# Fitting an antibody to a methionine-rich loop

The starting design is an antibody Fv that sits over a methionine-rich loop of its target, a META domain-containing protein from Alphaproteobacteria. Every structure and binding effect here comes from computation rather than measurement.

Target: MQEGEWKVVSLGGQNVVTGSPATLLFSEDGQVSGNASCNRLVASYTVRGSEISITPGGTTMMMCPPELMEQEQKMMGLLQAVDTYRIDESGALVLGREAGKQIIARR

Starting design: VH: EVQLVESGPSLVKPSQTLSLTCSVTGDSVKYYAYNWIRKFPGNKLEFMGYIMSNGYTYYKPSLKSRISITRDTSKNQYFLQLNSVTAEDTATYYCARHESKSYGEYTYAKYWGQGTSVTVSS VL: DIQMTQTTSSLSASLGDGITISCRASQDISNLVNWYQQKPDGTVKLLIYYANRLQSGVPSRFSGSGSGTDYSLTISNLEQEDIATYFCQQSDLSPLTFGGGTKLEIK

Folding the sequences together gives this model.
């Protein structure tokens, strides 16, 4: 999970918008950073086994086209709500248990 | 050219909902957000939240359970509702427009209203 | 939340003087700091954005400087119209936060 930048490909069972800049980077010091679809995000995280807790720290304040702003709101909501993580057989990062409430990212 | 005017009651009783209106005139740009900001006695400023041109909202986490920001685009008006007010909500309330020249640039509160004073008291 | 500290709450100066108002962030904010002027009648105006960029229509006697956690607003050649309270504000991470303000009086 902590090796390299993850490109977000799916949010809540829906593909990200074409050209989406959404990313996540998990650091060893317990911070997650990245692009929340428009704005830079900072958050903290803790992991125990397959359990994860992400606490949003904040975002910058830029404006992007409406579809990216809507995706950002969804992504930030899902980040706060996910409670598990796994790496699936394809190498994807899957955050969350319920298919309609997951974040799926790839390297 | 762009003018923002806050309006609403100057006195609200505890436990009630504070409702304010920001009326906007002048030129429009497509890259904007309307913020609500308040100044407490003692001159401390607090950002409360914003609504973007597409309707997306952000609320300060400490207020999220009590705040709602909405709009009526036909009247170019933006609204603040703050539920369950207490004396600690006594402040001067401002609306401000953040804007930038293009998508992907940082925004700044370029235009401010004159402010409206609200006292929360029995 | 990023705290913004203006250690000087009030200043008194003479016409023609230069003054500097300091603002410190609780963490590096990458020059994402704005300076606002609030006149005695309550009107608020943006002076400086992105630490050192002068907003259109603002006299060139206003300037901003700094980096990292330490930022300053400088007003040269003070004029009577500069009687106001000056606020710094960070926009690096939501929620946006303001300094406590510095009230300028001119003798």
């Amino acid at each position: 999970m902590q090796e390299g930048e993850w490109k977000v490909v799916s949010l809540g069972g829906q593909n990200v918008v074409t050209g989406s800049p959404a990313t996540l980077l998990f650091s060893e010091d317990g911070q997650v950073s990245g692009n929340a679809s428009c704005n830079r995000l900072v958050a903290s995280y803790t992991v125990r086994g397959s359990e994860i807790s992400i606490t949003p720290g904040g975002t910058t304040m830029m404006m992007c086209p409406p579809e990216l702003m809507e995706q950002e709101q969804k992504m930030m909501g899902l980040l706060q709500a996910v409670d598990t993580y796994r790496i699936d057989e394809s190498g994807a990062l899957v955050l969350g248990r319920e298919a309609g409430k997951q974040i799926i990212a790839r390297r | 050219e762009v003018q923002l005017v806050e309006s609403g009651p100057s006195l609200v009783k505890p436990s009630q909902t504070l409702s304010l209106t920001c009326s906007v005139t002048g030129d429009s740009v497509k890259y904007y957000a309307y913020n609500w900001i308040r100044k407490f006695p003692g001159n401390k400023l607090e950002f409360m939240g914003y609504i973007m041109s597409n309707g997306y909202t952000y609320y300060k986490p400490s207020l999220k359970s009590r705040i709602s920001i909405t709009r009526d685009t036909s009247k170019n008006q933006y609204f603040l509702q703050l539920n369950s007010v207490t004396a600690e909500d006594t402040a001067t309330y401002y609306c401000a427009r953040h804007e930038s020249k293009s998508y992907g640039e940082y925004t700044y509160a370029k235009y401010w209203g004159q402010g409206t004073s609200v006292t929360v008291s029995s | 939340d990023i705290q913004m500290t203006q250690t000087t709450s009030s200043l008194s100066a003479s016409l023609g003087d230069g003054i500097t108002i300091s603002c410190r962030a609780s963490q590096d904010i990458s020059n994402l700091v704005n300076w606002y002027q609030q006149k005695p009648d309550g009107t608020v105006k943006l002076l400086i954005y992105y630490a050192n960029r002068l907003q259109s229509g603002v006299p060139s006697r206003f300037s901003g400087s700094g980096s990292g956690t330490d930022y300053s607003l400088t007003i040269s050649n003070l004029e009577q119209e500069d009687i106001a309270t000056y606020f710094c504000q960070q926009s690096d991470l939501s929620p946006l936060t303001f300094g406590g303000g510095t009230k300028l009086e001119i003798k």

Numbering is sequential along each chain. Binder residues are marked heavy or light, and all others belong to the target.

CDR-H3 follows the target loop from T60 to P65, making backbone hydrogen bonds with M61 and M63. CDR-H2 reaches the helix carrying P66, M69 and Q73, while CDR-L3 meets the strands at R40, V42, G58 and T59. This design is the first baseline, and a variant's mutations carry forward only if it improves on the baseline.

## The loop and its flanks

What happens with heavy Y31L + light S94R?

Result: The variant comes out far behind in the prediction. Heavy Y31 only grazes M63, while light S94 hydrogen-bonds to the T59 backbone. Arginine may be too large for that close approach, but the variant cannot be placed reliably, so the cause stays open.

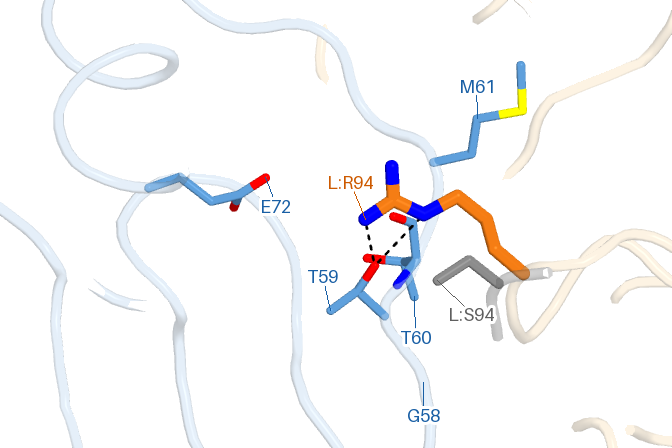
Light S94R near target T59 and M61, with the old side chain gray, the new one orange and target residues blue. Dashes in these pictures mark polar contacts in a single prediction; only those that persist from model to model count as bonds in the text.

How does heavy Y106M + T107V fare?

Result: It is predicted to diminish binding greatly. In the baseline, heavy Y106 rests on T60 and M62, and heavy T107 hydrogen-bonds to M61. Losing a ring and the threonine hydroxyl could loosen both holds, though no dependable complex emerges to show it.

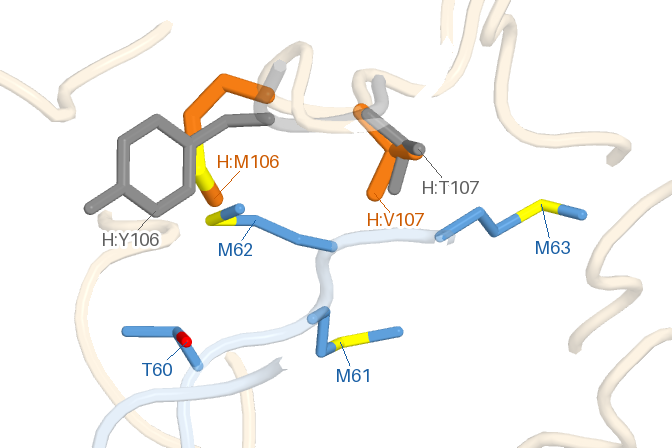
Heavy Y106M + T107V beside target T60 through M63.

What about heavy Y31T + Y103K?

Result: The prediction puts this pair far behind, with its position on the target uncertain. Heavy Y103 covers C64 and P65, a nonpolar patch that plausibly suits a ring better than a charged lysine. Heavy Y31T may also contribute.

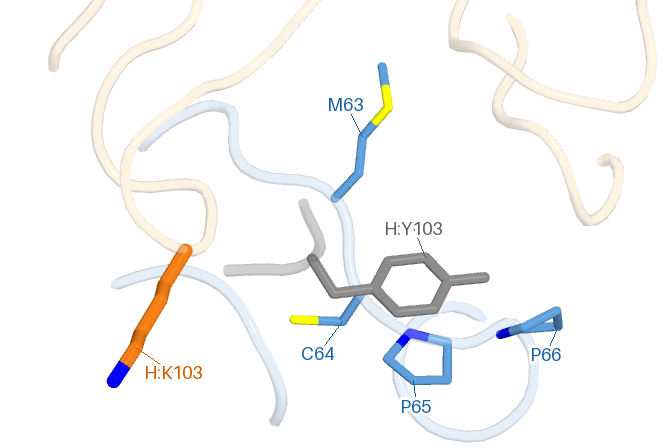
Heavy Y103K, overlaid on the baseline pose, near target C64 and P65.

## The helix and the strands

Where does heavy N54R + light L32Y land?

Result: Far behind in the prediction. Heavy N54 lies against P66, and light L32 just brushes T60. Both replacements are bulkier, but without a trustworthy model of the complex, crowding is only a guess.

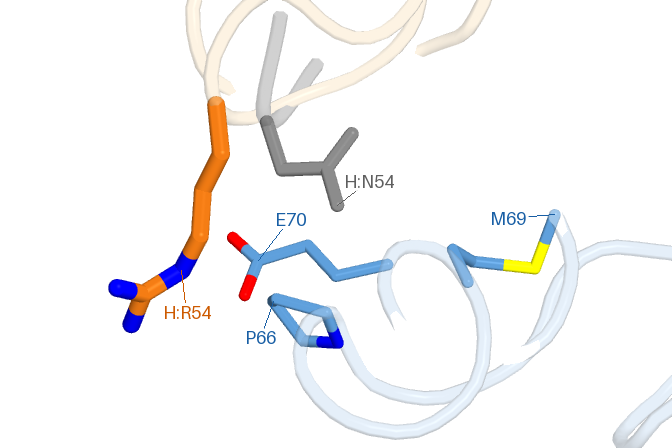
Heavy N54R, overlaid on the baseline pose, near target P66, M69 and E70.

What does heavy E99I + light L93I do?

Result: It is predicted to diminish binding. Light I93 covers V42, G58 and T59 as leucine does, and heavy position 99 makes no lasting contact either way. Elsewhere, heavy T107 gains M62, while heavy M52 and Y56 lose M69, suggesting an indirect cost at the helix.

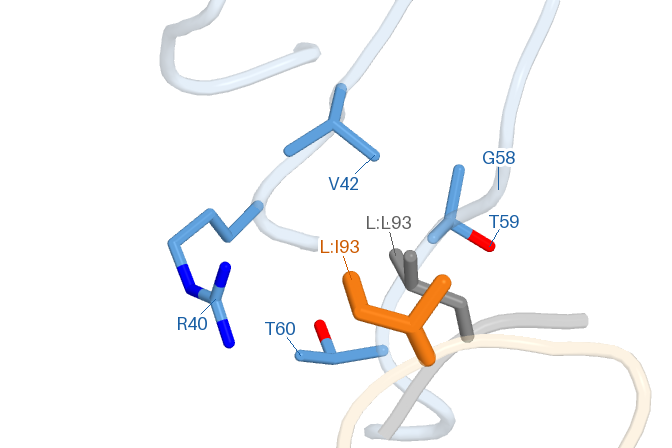
Light L93I beside target V42, G58 and T59.

How does heavy N54R + Y56D compare?

Result: It comes out far behind in the prediction and finds no clear placement. In the baseline, heavy N54 meets P66, and heavy Y56 lies on M69 and Q73. A short, charged aspartate probably replaces that ring poorly, though the arginine may share responsibility.

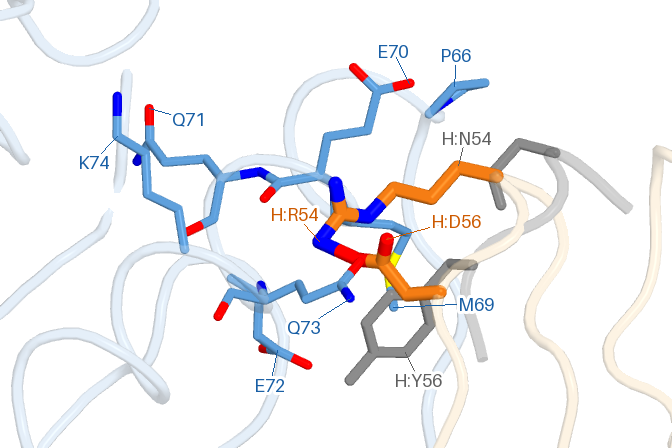
Heavy N54R + Y56D, overlaid on the baseline pose, near target P66, M69 and Q73.

What follows from heavy N54M + G104M?

Result: These mutations are predicted to diminish binding. Heavy M54 keeps P66 and adds E70, but heavy M104 loses glycine's backbone bond to M63 and only skims M62. Heavy Y106 also leaves T60 and M62, and heavy T107 loses its backbone pairing with M61. The losses along the loop seem to outweigh the gain on the helix.

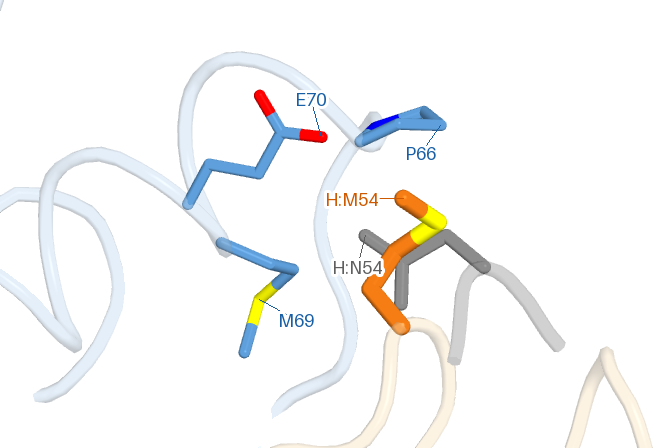
Heavy N54M beside target P66, M69 and E70.

And heavy S53F + N54K?

Result: This variant comes out ahead in the prediction and becomes the baseline. Heavy S53 has no stable contact, whereas phenylalanine reaches M63 and P66. Heavy K54 retains the P66 contact. Covering nonpolar surface with a ring is a likely benefit, although neither mutation is tested alone.

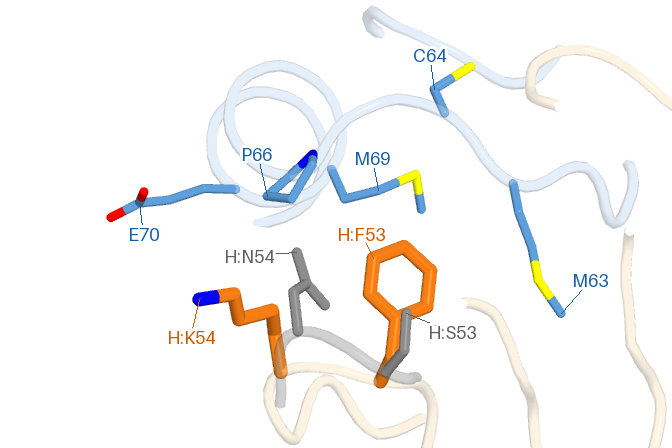
Heavy S53F + N54K near target M63, P66 and E70.

## Around M61 and M63

What is the effect of heavy Y103N + light S91A?

Result: The pair is predicted to diminish binding sharply, leaving no reliable bound arrangement. Light S91 only brushes T60 and M61, while heavy Y103 covers C64 and P65. Another setback on replacing this tyrosine suggests its ring matters, though both tests include a second mutation.

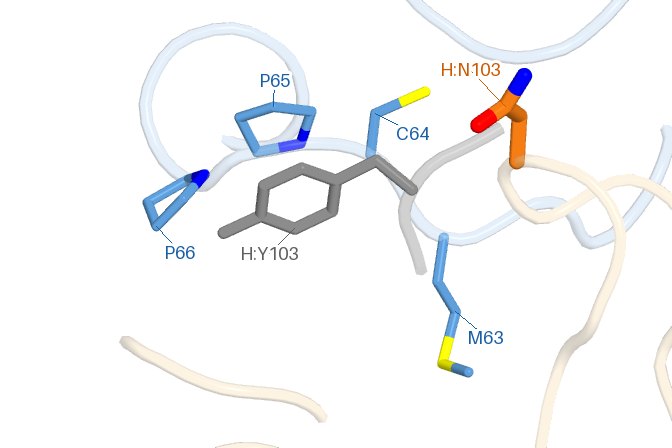
Heavy Y103N beside target C64 and P65.

How does heavy S100H + light S94T perform?

Result: It is predicted to boost binding, and both mutations join the baseline. Heavy H100 settles against M63, which serine scarcely reaches, although heavy T107 loses its contact there. Light T94 keeps the hydrogen bonds to T59 and adds contact with M61, consistent with threonine retaining a hydroxyl while supplying a methyl group.

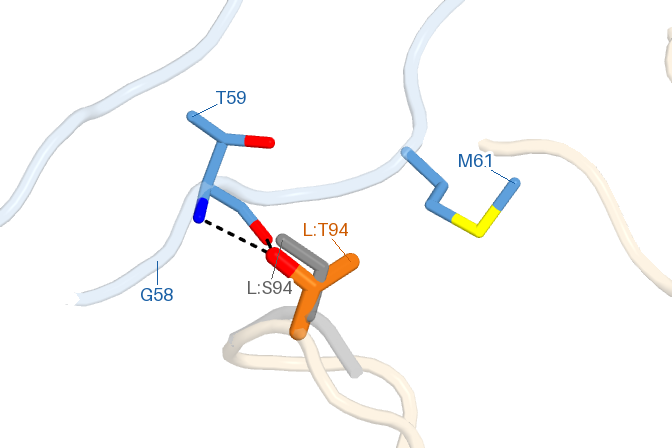
Light S94T beside target G58, T59 and M61.

What comes of heavy M52K + S102K?

Result: Predicted binding is essentially unchanged, so the baseline stays. Heavy K52 trades a faint touch on M69 for a hydrogen bond to Q73, heavy position 102 still only grazes M63, and light L93 picks up R40. An added hydrogen bond need not help, perhaps because water already satisfies those groups.

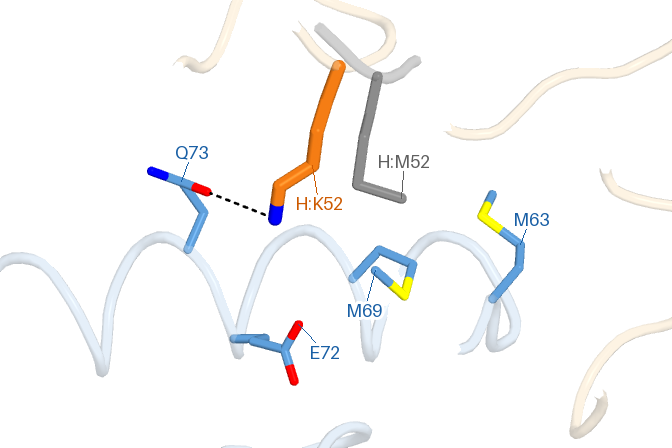
Heavy M52K near target M69 and Q73.

What if the pairing is heavy M52K + E105G?

Result: This variant falls far behind in the prediction. Heavy K52 now only skims E72 and Q73. The baseline's backbone bond from heavy E105 to M63 disappears, with glycine just brushing M62. Heavy F53 trades M63 for E70, and light D92 loses a hydrogen bond to R40. Since heavy M52K is tolerated in the previous variant, glycine's flexibility is the likelier cause.

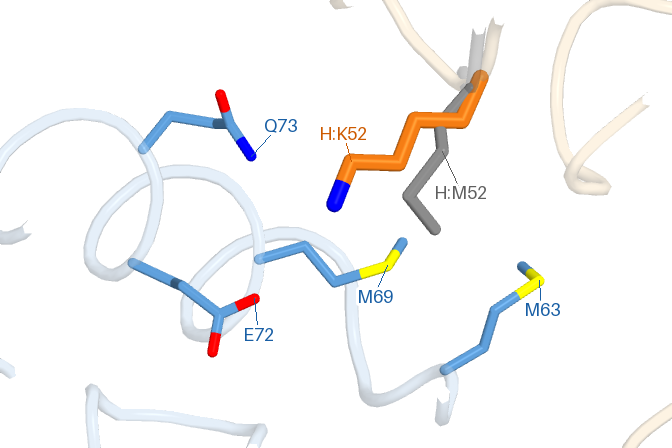
Heavy M52K near target M69, E72 and Q73.

Where does heavy H98I + E105G stand?

Result: It is predicted to diminish binding greatly, and no convincing complex forms. The mutations alter both heavy H98, which rests on M61, and heavy E105, which bonds to M63. Glycine may again unsettle CDR-H3, but the isoleucine's share is unknown.

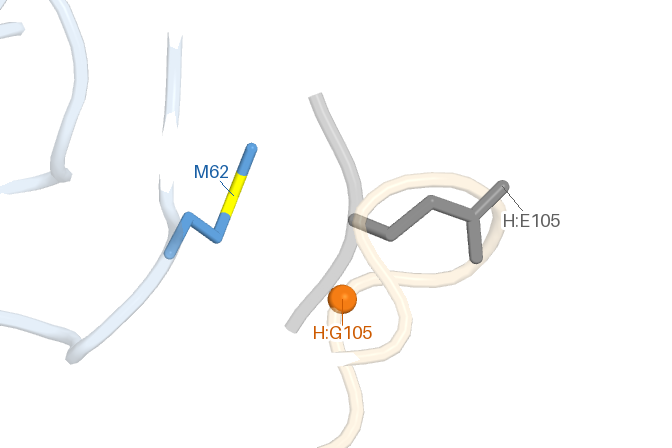
Heavy E105G near target M62.

What does heavy A33Y + A109G bring?

Result: The pair comes out ahead in the prediction and is carried forward. Neither alanine holds a target contact, nor does heavy G109. Heavy Y33, however, lies against M61 and M63 and hydrogen-bonds to N39 and the M62 backbone. Heavy Y31 also engages M63, C64 and P66, while heavy F53 releases M63. Tyrosine's ring and hydroxyl appear well matched to this mixed surface, though heavy G109 could help indirectly.

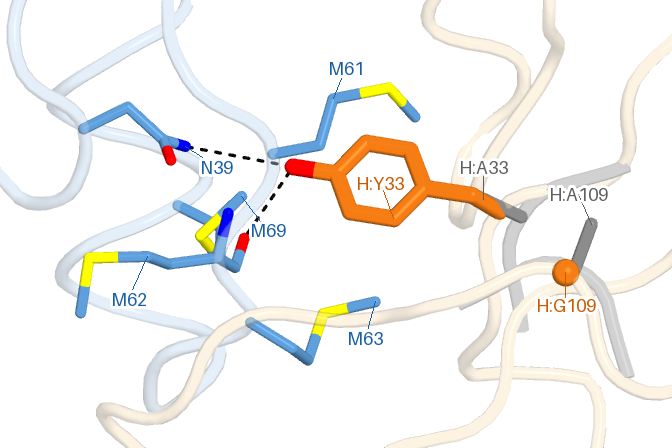
Heavy A33Y + A109G with target N39, M61, M62 and M63.

How about heavy Y50R + light T94V?

Result: In the prediction, it comes out far behind. Heavy R50 loses tyrosine's contact with M61. Light V94 touches G58 and M61 and keeps the backbone pairing with T59 but, lacking a hydroxyl, drops the other hydrogen bond there. Heavy Y31 loses M63 and its bond to C64, and heavy Y33 loses N39, so the disturbance appears to spread.

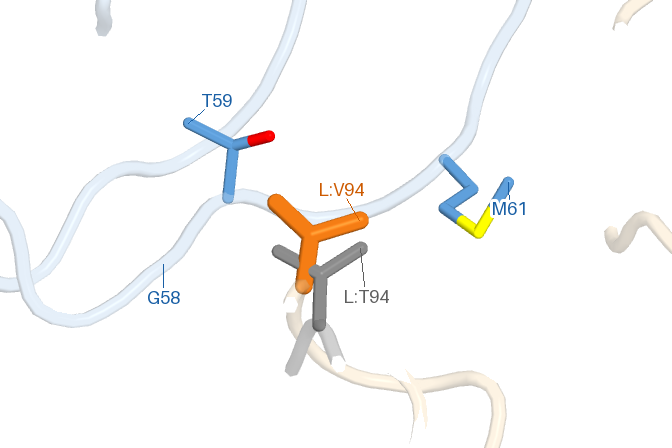
Light T94V beside target G58, T59 and M61.

What happens with heavy Y33Q + G104Y?

Result: The variant is predicted to diminish binding. Heavy Y104 preserves the backbone bond to M63 and adds C64, P65 and L68, so that bond does not require glycine. But heavy Q33 gives up tyrosine's network for a glancing touch on M61, and heavy T107 loses M62. Those losses probably outweigh the new contacts.

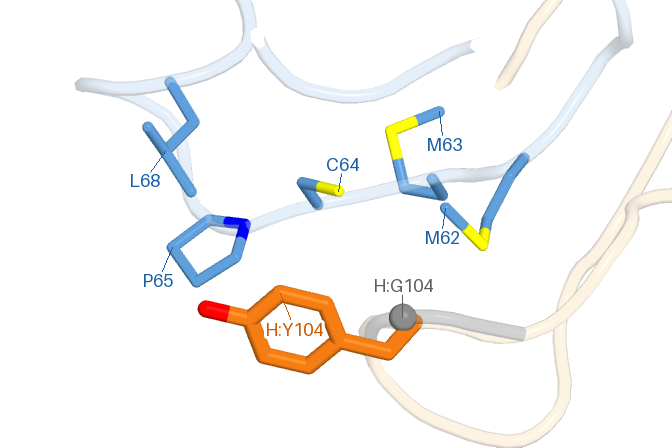
Heavy G104Y near target M63, C64, P65 and L68.

## The whole interface

The best design carries heavy A33Y + S53F + N54K + S100H + A109G and light S94T, and it comes out far ahead of the start in the prediction. Its interface is modelled with confidence and includes a salt bridge from heavy K54 to E70.

Final design: VH: EVQLVESGPSLVKPSQTLSLTCSVTGDSVKYYYYNWIRKFPGNKLEFMGYIMFKGYTYYKPSLKSRISITRDTSKNQYFLQLNSVTAEDTATYYCARHEHKSYGEYTYGKYWGQGTSVTVSS VL: DIQMTQTTSSLSASLGDGITISCRASQDISNLVNWYQQKPDGTVKLLIYYANRLQSGVPSRFSGSGSGTDYSLTISNLEQEDIATYFCQQSDLTPLTFGGGTKLEIK

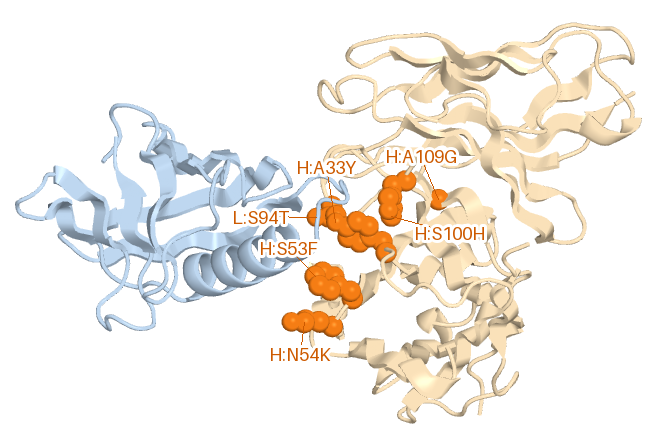
The final complex, with the target pale blue, the binder pale orange and side chains that differ from the start as orange spheres.

The predictions favor a binder that pairs with the target loop's backbone while covering its methionines. Heavy G104, E105 and T107 supply the pairing. Heavy Y31, Y33, Y50, H98, H100, Y103 and Y106 surround the loop with rings, and light L96 adds nonpolar cover at M61.

At the helix, they favor an aromatic at heavy 53 together with lysine at heavy 54, alongside heavy Y56. At the strands, the preferred design has an acidic light D92 facing R40, a nonpolar light L93, and a small hydroxyl-bearing side chain at light 94.

Because the mutations come in pairs, advice on any single position is an inference. Still, the predictions argue against glycine at heavy 105, against replacing the contacting tyrosines with nonaromatic side chains, and against gaining contact at the rim at the expense of hydrogen bonds to the central loop.